# Side-chain swaps in a minibinder against a DUF6998 protein

The target is a DUF6998 domain-containing protein from Betaproteobacteria.

Target sequence: MTINARLSELTDAQLIDLYPSILKELKVRGIIRTNNLIGELGEHLAANAYNSNPKLHKLQLNLKSTKNIDATSHKGERYAIKATSGNGTGVFASLPTEDDGKVYFEYLIVVRFNKDYTLDAIYELTWDQFLMYRKMKPPENKWNLPITEAVKVAAKRIV

Starting binder: HMEKITPEEIAQMKESLNRLVAAFKGEVSIEEGDAAFKYLWDLYEKYGLEEFAAAVREIVENN

Backbone model:
């Protein structure tokens, strides 16, 4: 039996009364470090999935995301991590409009949440797959990744 | 000085807490849930645990 089963017996008011203690623990444990809830959850879930699987690269989450790099492997591979509840990621900052031949991250991890904040899936794409499937999003004119069926087939399914 | 959460902030906290619970139930969008979380987190950072928890208790007891 899990604590989640016991939580389902609480009223909304009782859940709300627990929130300050829950928030304190999330901060103390470093699970959520900023006010960006699904971004923080996504990074934590991705790192857990990779680090618990001996066939995947071990990830170290960066203290600060710089130029889309949210984690690095022990071999120095750079990972962008994007969390979303929809059919595409948010936009990627600091990427050139044109392919200039540079690799900006070796891997992209997409963490997809269901509407109720439960985990749907975790996908891994290479930089080349990102280039192949990325779309320019108006009006920002920045790249994002639509989570199409083609992307789901091409990506490595982690969870 | 020990700053106190204002009545206006408590009213916004109540709205945000209810919206966050609704979002976790899938009853409102994640975007609305994330906005509510952001407000509550920033308020927690501003006032600290003891003041934030006291305000939450007040909200719960006055429902």

All structures and binding effects here are computed predictions that only experiments could confirm.

## V21->L

In the starting binder, which is the first template, V21 of helix 1 rests against target I16. What does leucine do here?

Predicted affinity is much higher. L21 keeps the contact with target I16 and also reaches target D12, so the longer nonpolar side chain probably covers more of that helix. This variant becomes the template.

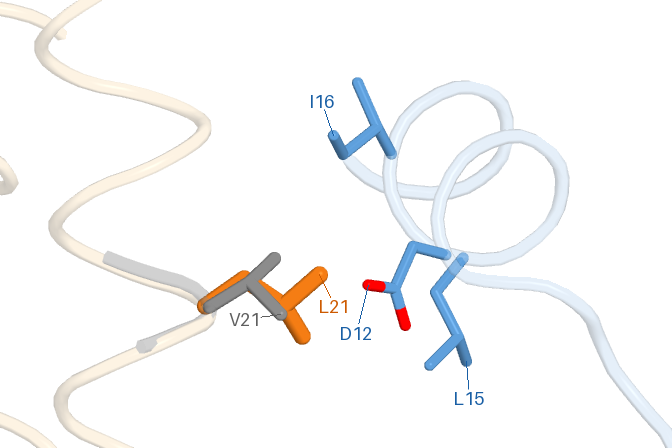
V21->L beside target D12, L15 and I16, with the old side chain gray, the new one orange and target residues blue. Only one of the repeated predictions is pictured each time, with dashes for its possible hydrogen bonds; the description keeps to bonds found in a majority of the models.

## W41->F + L49->F

Binder W41, in helix 2, touches target L23, K27 and loop residues I32 to N35, while L49, in helix 3, meets target P20 and K24. How do two phenylalanines compare?

They give higher predicted affinity, and both are carried forward. F41 keeps its target partners except R33, F49 has the same ones as the leucine, and binder D42 now nestles against target N35. The rings may fit these surfaces better, but neither swap can be credited separately.

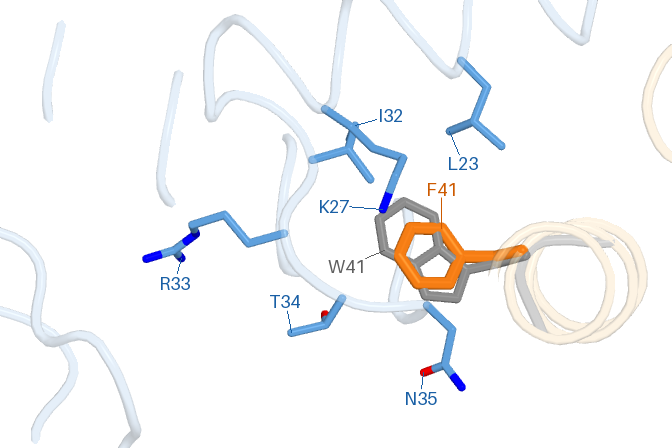
W41->F with target L23, K27 and I32 to N35.

## L21->V + I30->E

Binder L21 contacts target D12 and I16. I30, in helix 2, lies among target I38, S85, K115 and Y117, with a backbone hydrogen bond to that tyrosine. What follows from changing both?

Predicted affinity is far lower, and the template stands. The binder cannot be placed with confidence. One swap undoes the earlier gain and the other puts a charge at a packing position, so both may contribute.

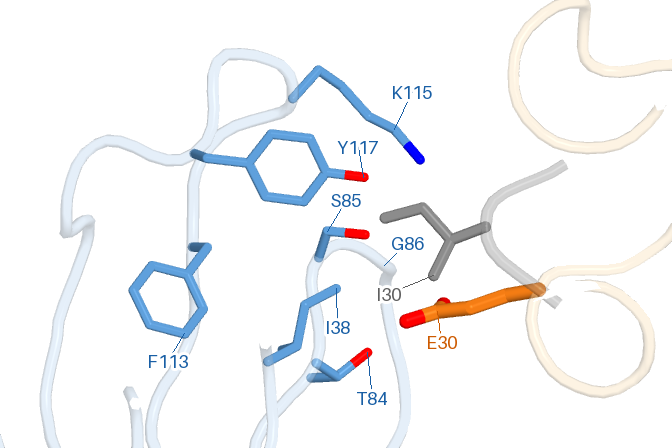
I30->E near target I38, S85, K115 and Y117.

## Y44->Q

Y44, in binder helix 2, lies along target L23, K24 and K27. What happens when an amide replaces its ring?

The variant has higher predicted affinity and becomes the template. Q44 touches target P20 and L23 and hydrogen-bonds to the P20 backbone. Binder A23, F37 and F49 also gain contacts with target Y117, Y19 and S21, respectively, suggesting that the slimmer side chain lets the binder settle more closely.

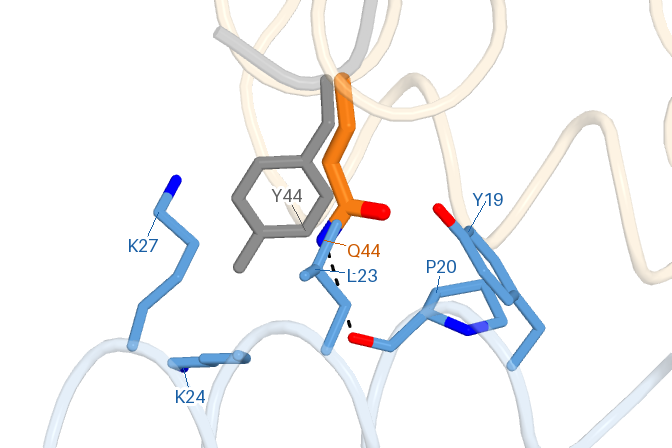
Y44->Q with target P20, L23, K24 and K27.

## I30->E

Binder I30 still sits among target I38, S85, K115 and Y117. What does glutamate do when binder L21 stays in place?

Predicted affinity is much lower, and no reliable binding arrangement emerges. This swap is damaging by itself, probably because a carboxylate must shed water to occupy a site that suits a hydrocarbon. The template keeps I30.

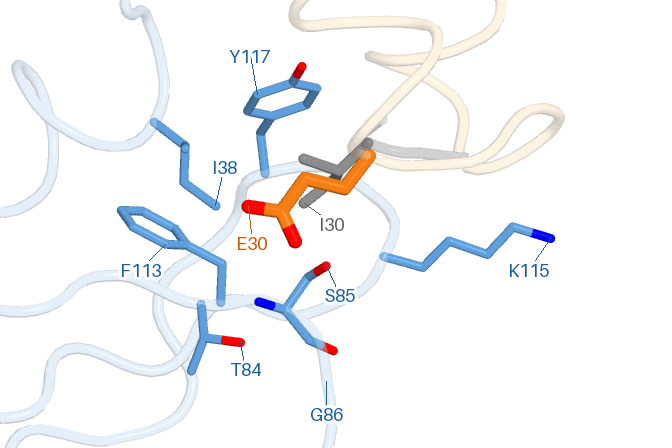
I30->E laid onto the template's pose, near target I38, S85, K115 and Y117.

## R57->I

R57, in binder helix 3, lies against target D17 and forms a salt bridge with it. How does isoleucine fare?

Its predicted affinity is far lower, so R57 stays. I57 only grazes target D17, and binder A23 loses contact with target Y117. The likely cause is that a short, uncharged side chain cannot pair with the aspartate.

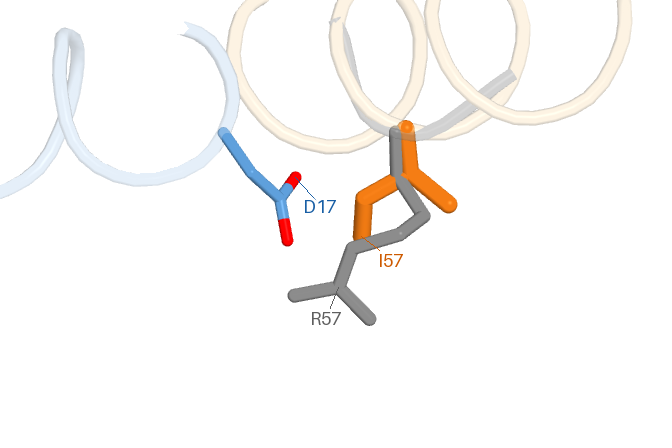
R57->I beside target D17.

## F52->Y

The ring of F52, in binder helix 3, meets target Y19 and P20. What is the effect of adding a hydroxyl?

It leaves predicted affinity much lower, and F52 is retained. Y52 touches the same residues, but binder A23 parts from target Y117 and binder F37 from target Y19. The hydroxyl may be hard to accommodate without shifting the binder.

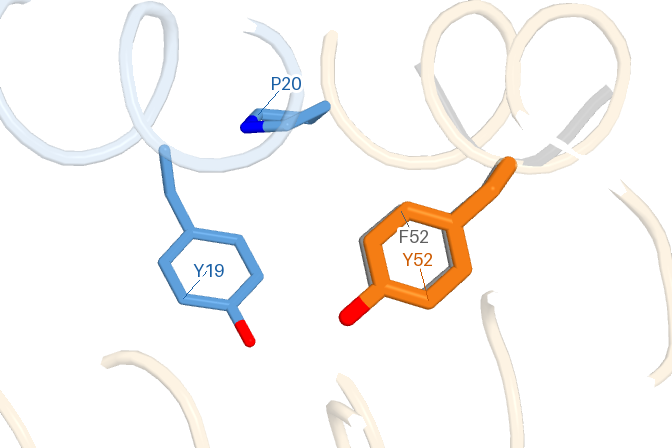
F52->Y with target Y19 and P20.

## F37->H

F37, in binder helix 2, is surrounded by target Y19, L23, I32, N35 and L37. What does a smaller, polar ring do there?

Predicted affinity is far lower, and the swap is dropped. H37 hydrogen-bonds to target Y19 but no longer reaches L23 or I32, while binder A23 and Q44 lose packing against target Y117 and P20. The new bond apparently cannot repay the lost nonpolar contact.

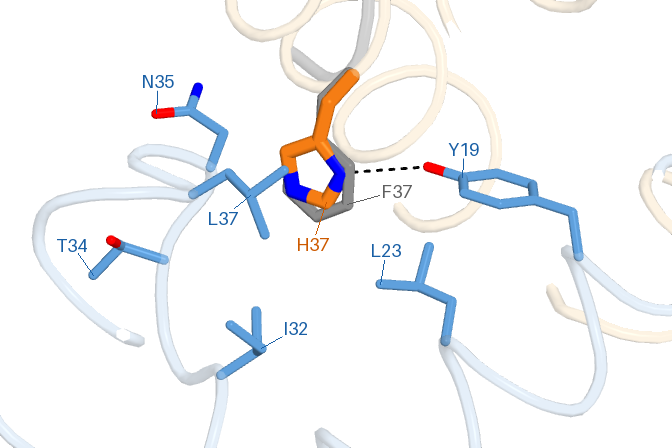
F37->H among target Y19, L23, I32, N35 and L37.

## K25->N

K25, in binder helix 1, makes a salt bridge with target D12. How does asparagine compare?

The result is much lower predicted affinity, so K25 remains. N25 merely brushes target D116, and binder L21 comes away from target I16. Lysine's reach and charge probably help hold this end of the helix against the target.

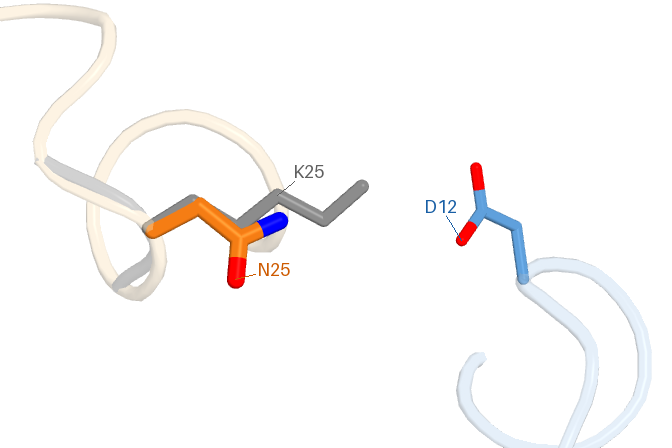
K25->N beside target D12.

## Q44->I

Binder Q44 touches target P20 and L23 and hydrogen-bonds to the P20 backbone. What happens with a branched, nonpolar residue?

Predicted affinity is far lower, leaving the template unchanged. The modelled complex is too uncertain to show contacts. Isoleucine's side chain cannot form the hydrogen bond, and its branch close to the backbone may also crowd the site.

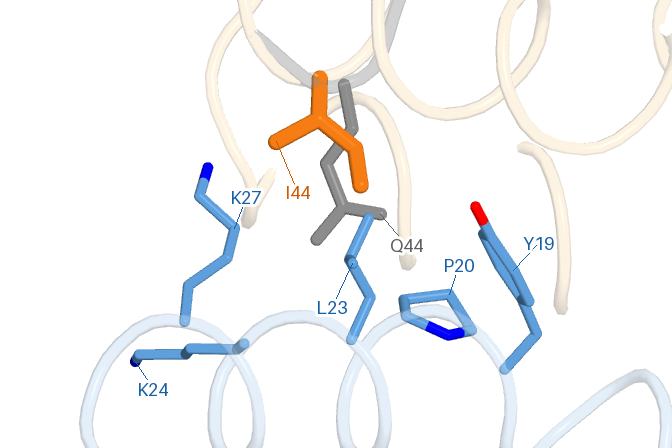
Q44->I laid onto the template's pose, near target P20, L23 and K24.

## Q44->G

What if binder Q44, with its contacts to target P20 and L23, gives way to a residue with no side chain?

Predicted affinity is lower, and Q44 is kept. G44 makes no lasting contact with the target, and binder A23 and F49 lose target Y117 and S21. Glutamine therefore seems to contribute through its own interactions, beyond simply being smaller than tyrosine.

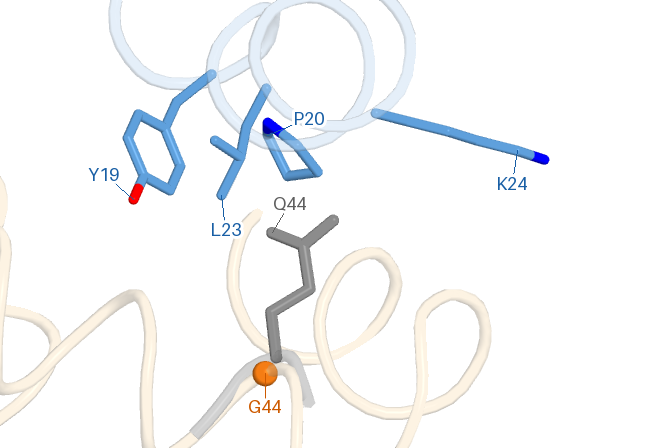
Q44->G with target Y19, P20, L23 and K24.

## A53->I

A53, in binder helix 3, sets its methyl group against target P20. What does a larger hydrocarbon do?

This variant is lower in predicted affinity and is set aside. I53 still touches target P20, but binder R57 loses its packing and salt bridge with target D17, and binder A23 leaves target Y117. The added bulk plausibly pushes the surfaces apart.

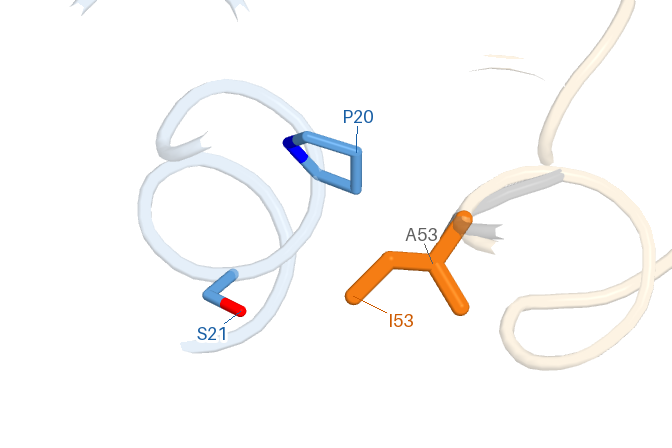
A53->I beside target P20 and S21.

## F52->M

Binder F52 rests on target Y19 and P20. How does flexible methionine compare with the ring?

Predicted affinity is about the same, and the template keeps F52. M52 holds target P20 but not Y19, while binder V56 gains contact with target D17. Given the tyrosine result, nonpolar character seems to matter more here than aromaticity.

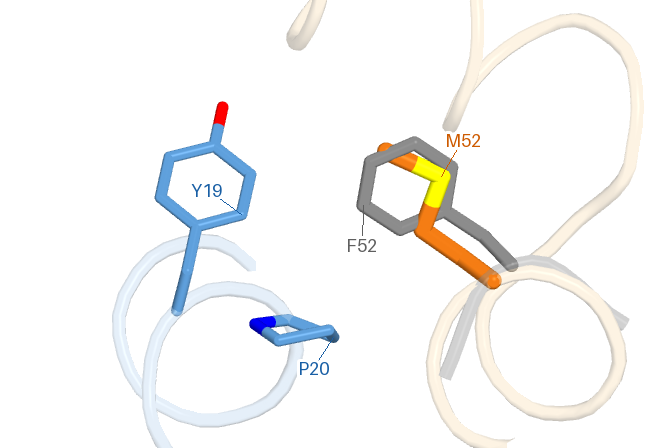
F52->M with target Y19 and P20.

## G26->W

G26, in the loop after binder helix 1, makes a backbone hydrogen bond to target K115. What happens with tryptophan in its place?

Predicted affinity is much lower, so G26 stays. There is no dependable model of the bound variant. Glycine permits backbone angles that other residues resist, so tryptophan may distort the turn, or it may simply lack room.

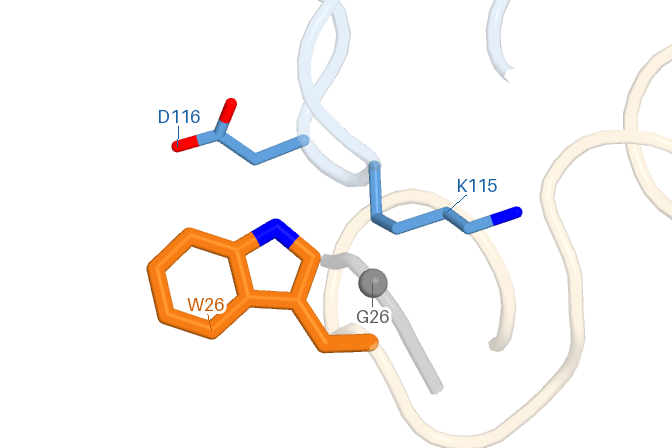
G26->W near target K115 and D116.

## L21->Y + F24->V

In binder helix 1, L21 meets target D12 and I16, and F24 meets target L37 and Y117. What comes of enlarging the first and shrinking the second?

Together they make predicted affinity far lower, and neither is kept. The binder's placement becomes uncertain. Tyrosine could be too bulky and valine too short, but their effects cannot be separated.

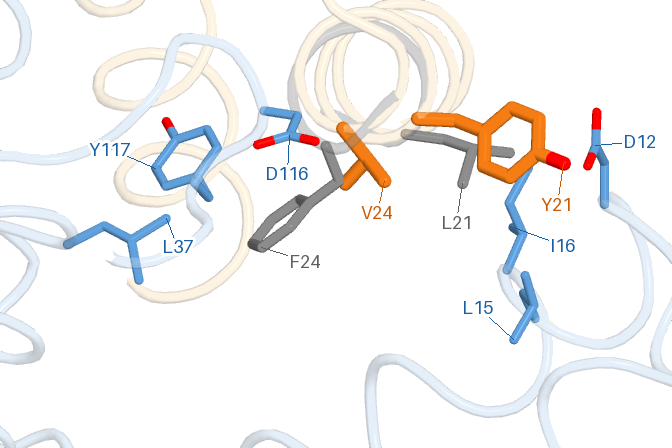
L21->Y + F24->V laid onto the template's pose, with target D12, I16, L37 and Y117.

## F37->Y

Binder F37 contacts target Y19, L23, I32, N35 and L37. How does the same ring fare with a hydroxyl attached?

Predicted affinity is much lower, and F37 remains. Y37 keeps these target partners except I32, and binder A23 loses target Y117. Such modest changes hardly explain so large an effect, though burying a hydroxyl among nonpolar neighbours may be costly.

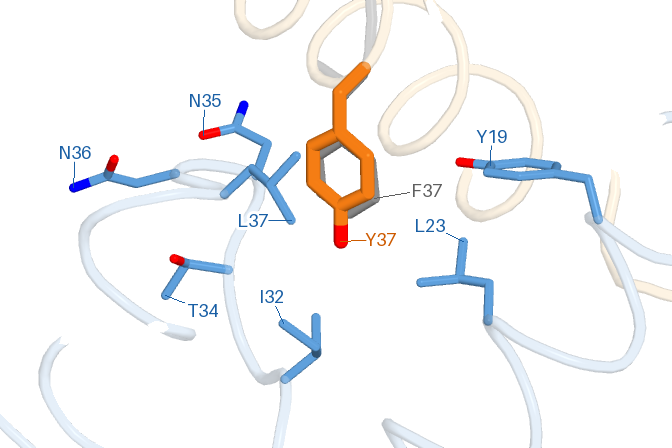
F37->Y among target Y19, L23, I32, N35 and L37.

## S29->Y

Binder S29 lies in the loop before helix 2 and has no persistent contact with the target. What does tyrosine do there?

The swap gives lower predicted affinity and is not adopted. Y29 finds no steady partner either, while binder I30 and A23 lose contact with target K115 and Y117. The effect is probably indirect: serine often caps the start of a helix, and may help position its neighbour.

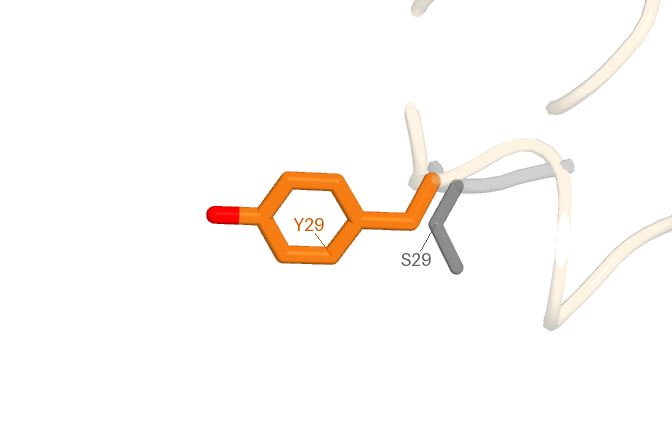
S29->Y, with no target residue close enough to be drawn.

## D34->M + F52->K

D34, in binder helix 2, touches target I38 and hydrogen-bonds to its backbone and to target Y117. Binder F52 lies on target Y19 and P20. What if the first loses a charge and the second gains one?

Predicted affinity is far lower, and the template is unchanged. No trustworthy complex is predicted. Methionine cannot reproduce aspartate's side-chain hydrogen bonds, and lysine brings charge to a nonpolar contact, so either or both could be responsible.

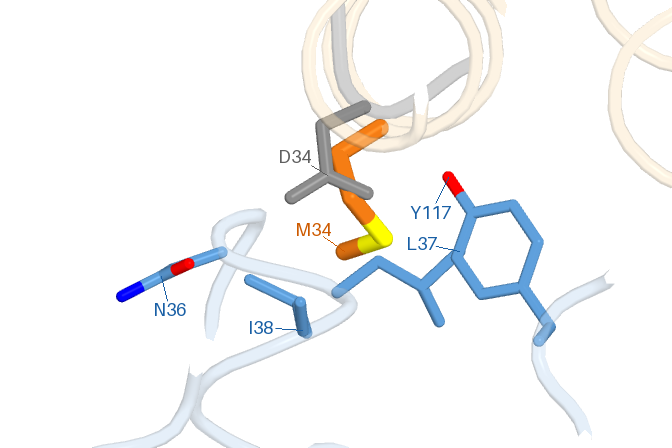
D34->M laid onto the template's pose, near target N36, L37, I38 and Y117.

## F37->Q

The ring of binder F37 spans target Y19 and L23 on one helix, along with I32, N35 and L37. How does glutamine compare?

With glutamine, predicted affinity is much lower, so F37 is kept. The binder has no well-defined position on the target. As with histidine and tyrosine, a more polar side chain seems poorly suited to this largely hydrophobic site.

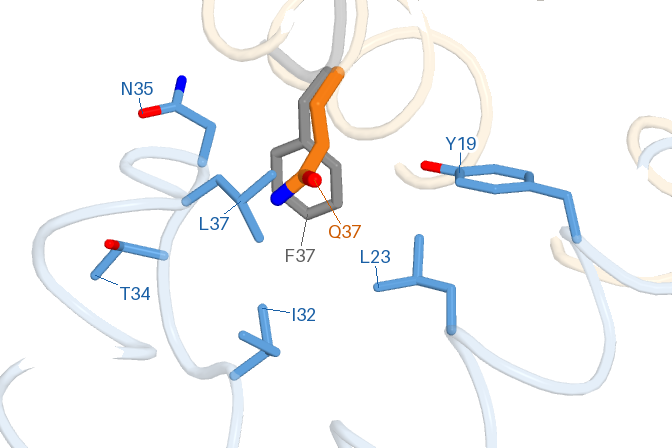
F37->Q laid onto the template's pose, among target Y19, L23, I32, N35 and L37.

## The resulting design: V21->L + W41->F + Y44->Q + L49->F

The best design of the series carries these four swaps. Its predicted affinity is much higher than that of the starting binder, and its interface is modelled with confidence.

Final sequence: HMEKITPEEIAQMKESLNRLLAAFKGEVSIEEGDAAFKYLFDLQEKYGFEEFAAAVREIVENN

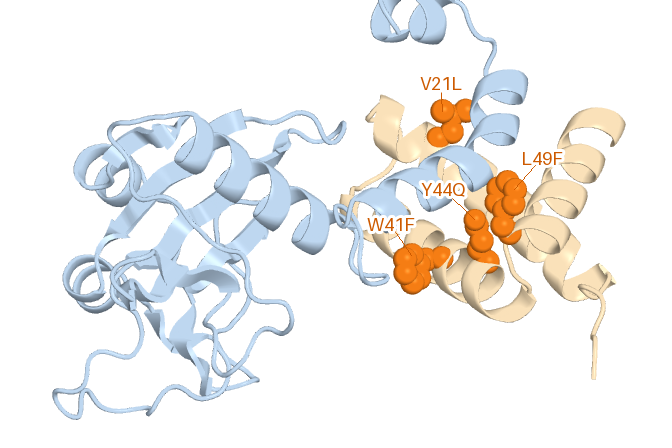
The whole final complex, with the target pale blue, the binder pale orange and the side chains that differ from the start as orange spheres.

## What this target wants from a binder

The predictions favor nonpolar side chains along the target helix bearing I16, Y19, P20 and L23. On the binder, that means leucine at 21, phenylalanine at 37, phenylalanine or methionine at 52, and a small alanine at 53. Phenylalanines at 41 and 49 are favored as a pair. Binder I30 supplies hydrophobic packing near target I38 and Y117. Binder F24 and D34 also engage that region, although neither is tested alone.

The favored polar residues have specific partners: binder K25 and R57 pair with target D12 and D17, and binder Q44 hydrogen-bonds to the backbone of target P20.

On the binder, the predictions argue against removing these polar links, placing glutamate at 30, adding polar groups at 37 or 52, enlarging 53, or replacing loop residues G26 and S29 with bulky aromatics.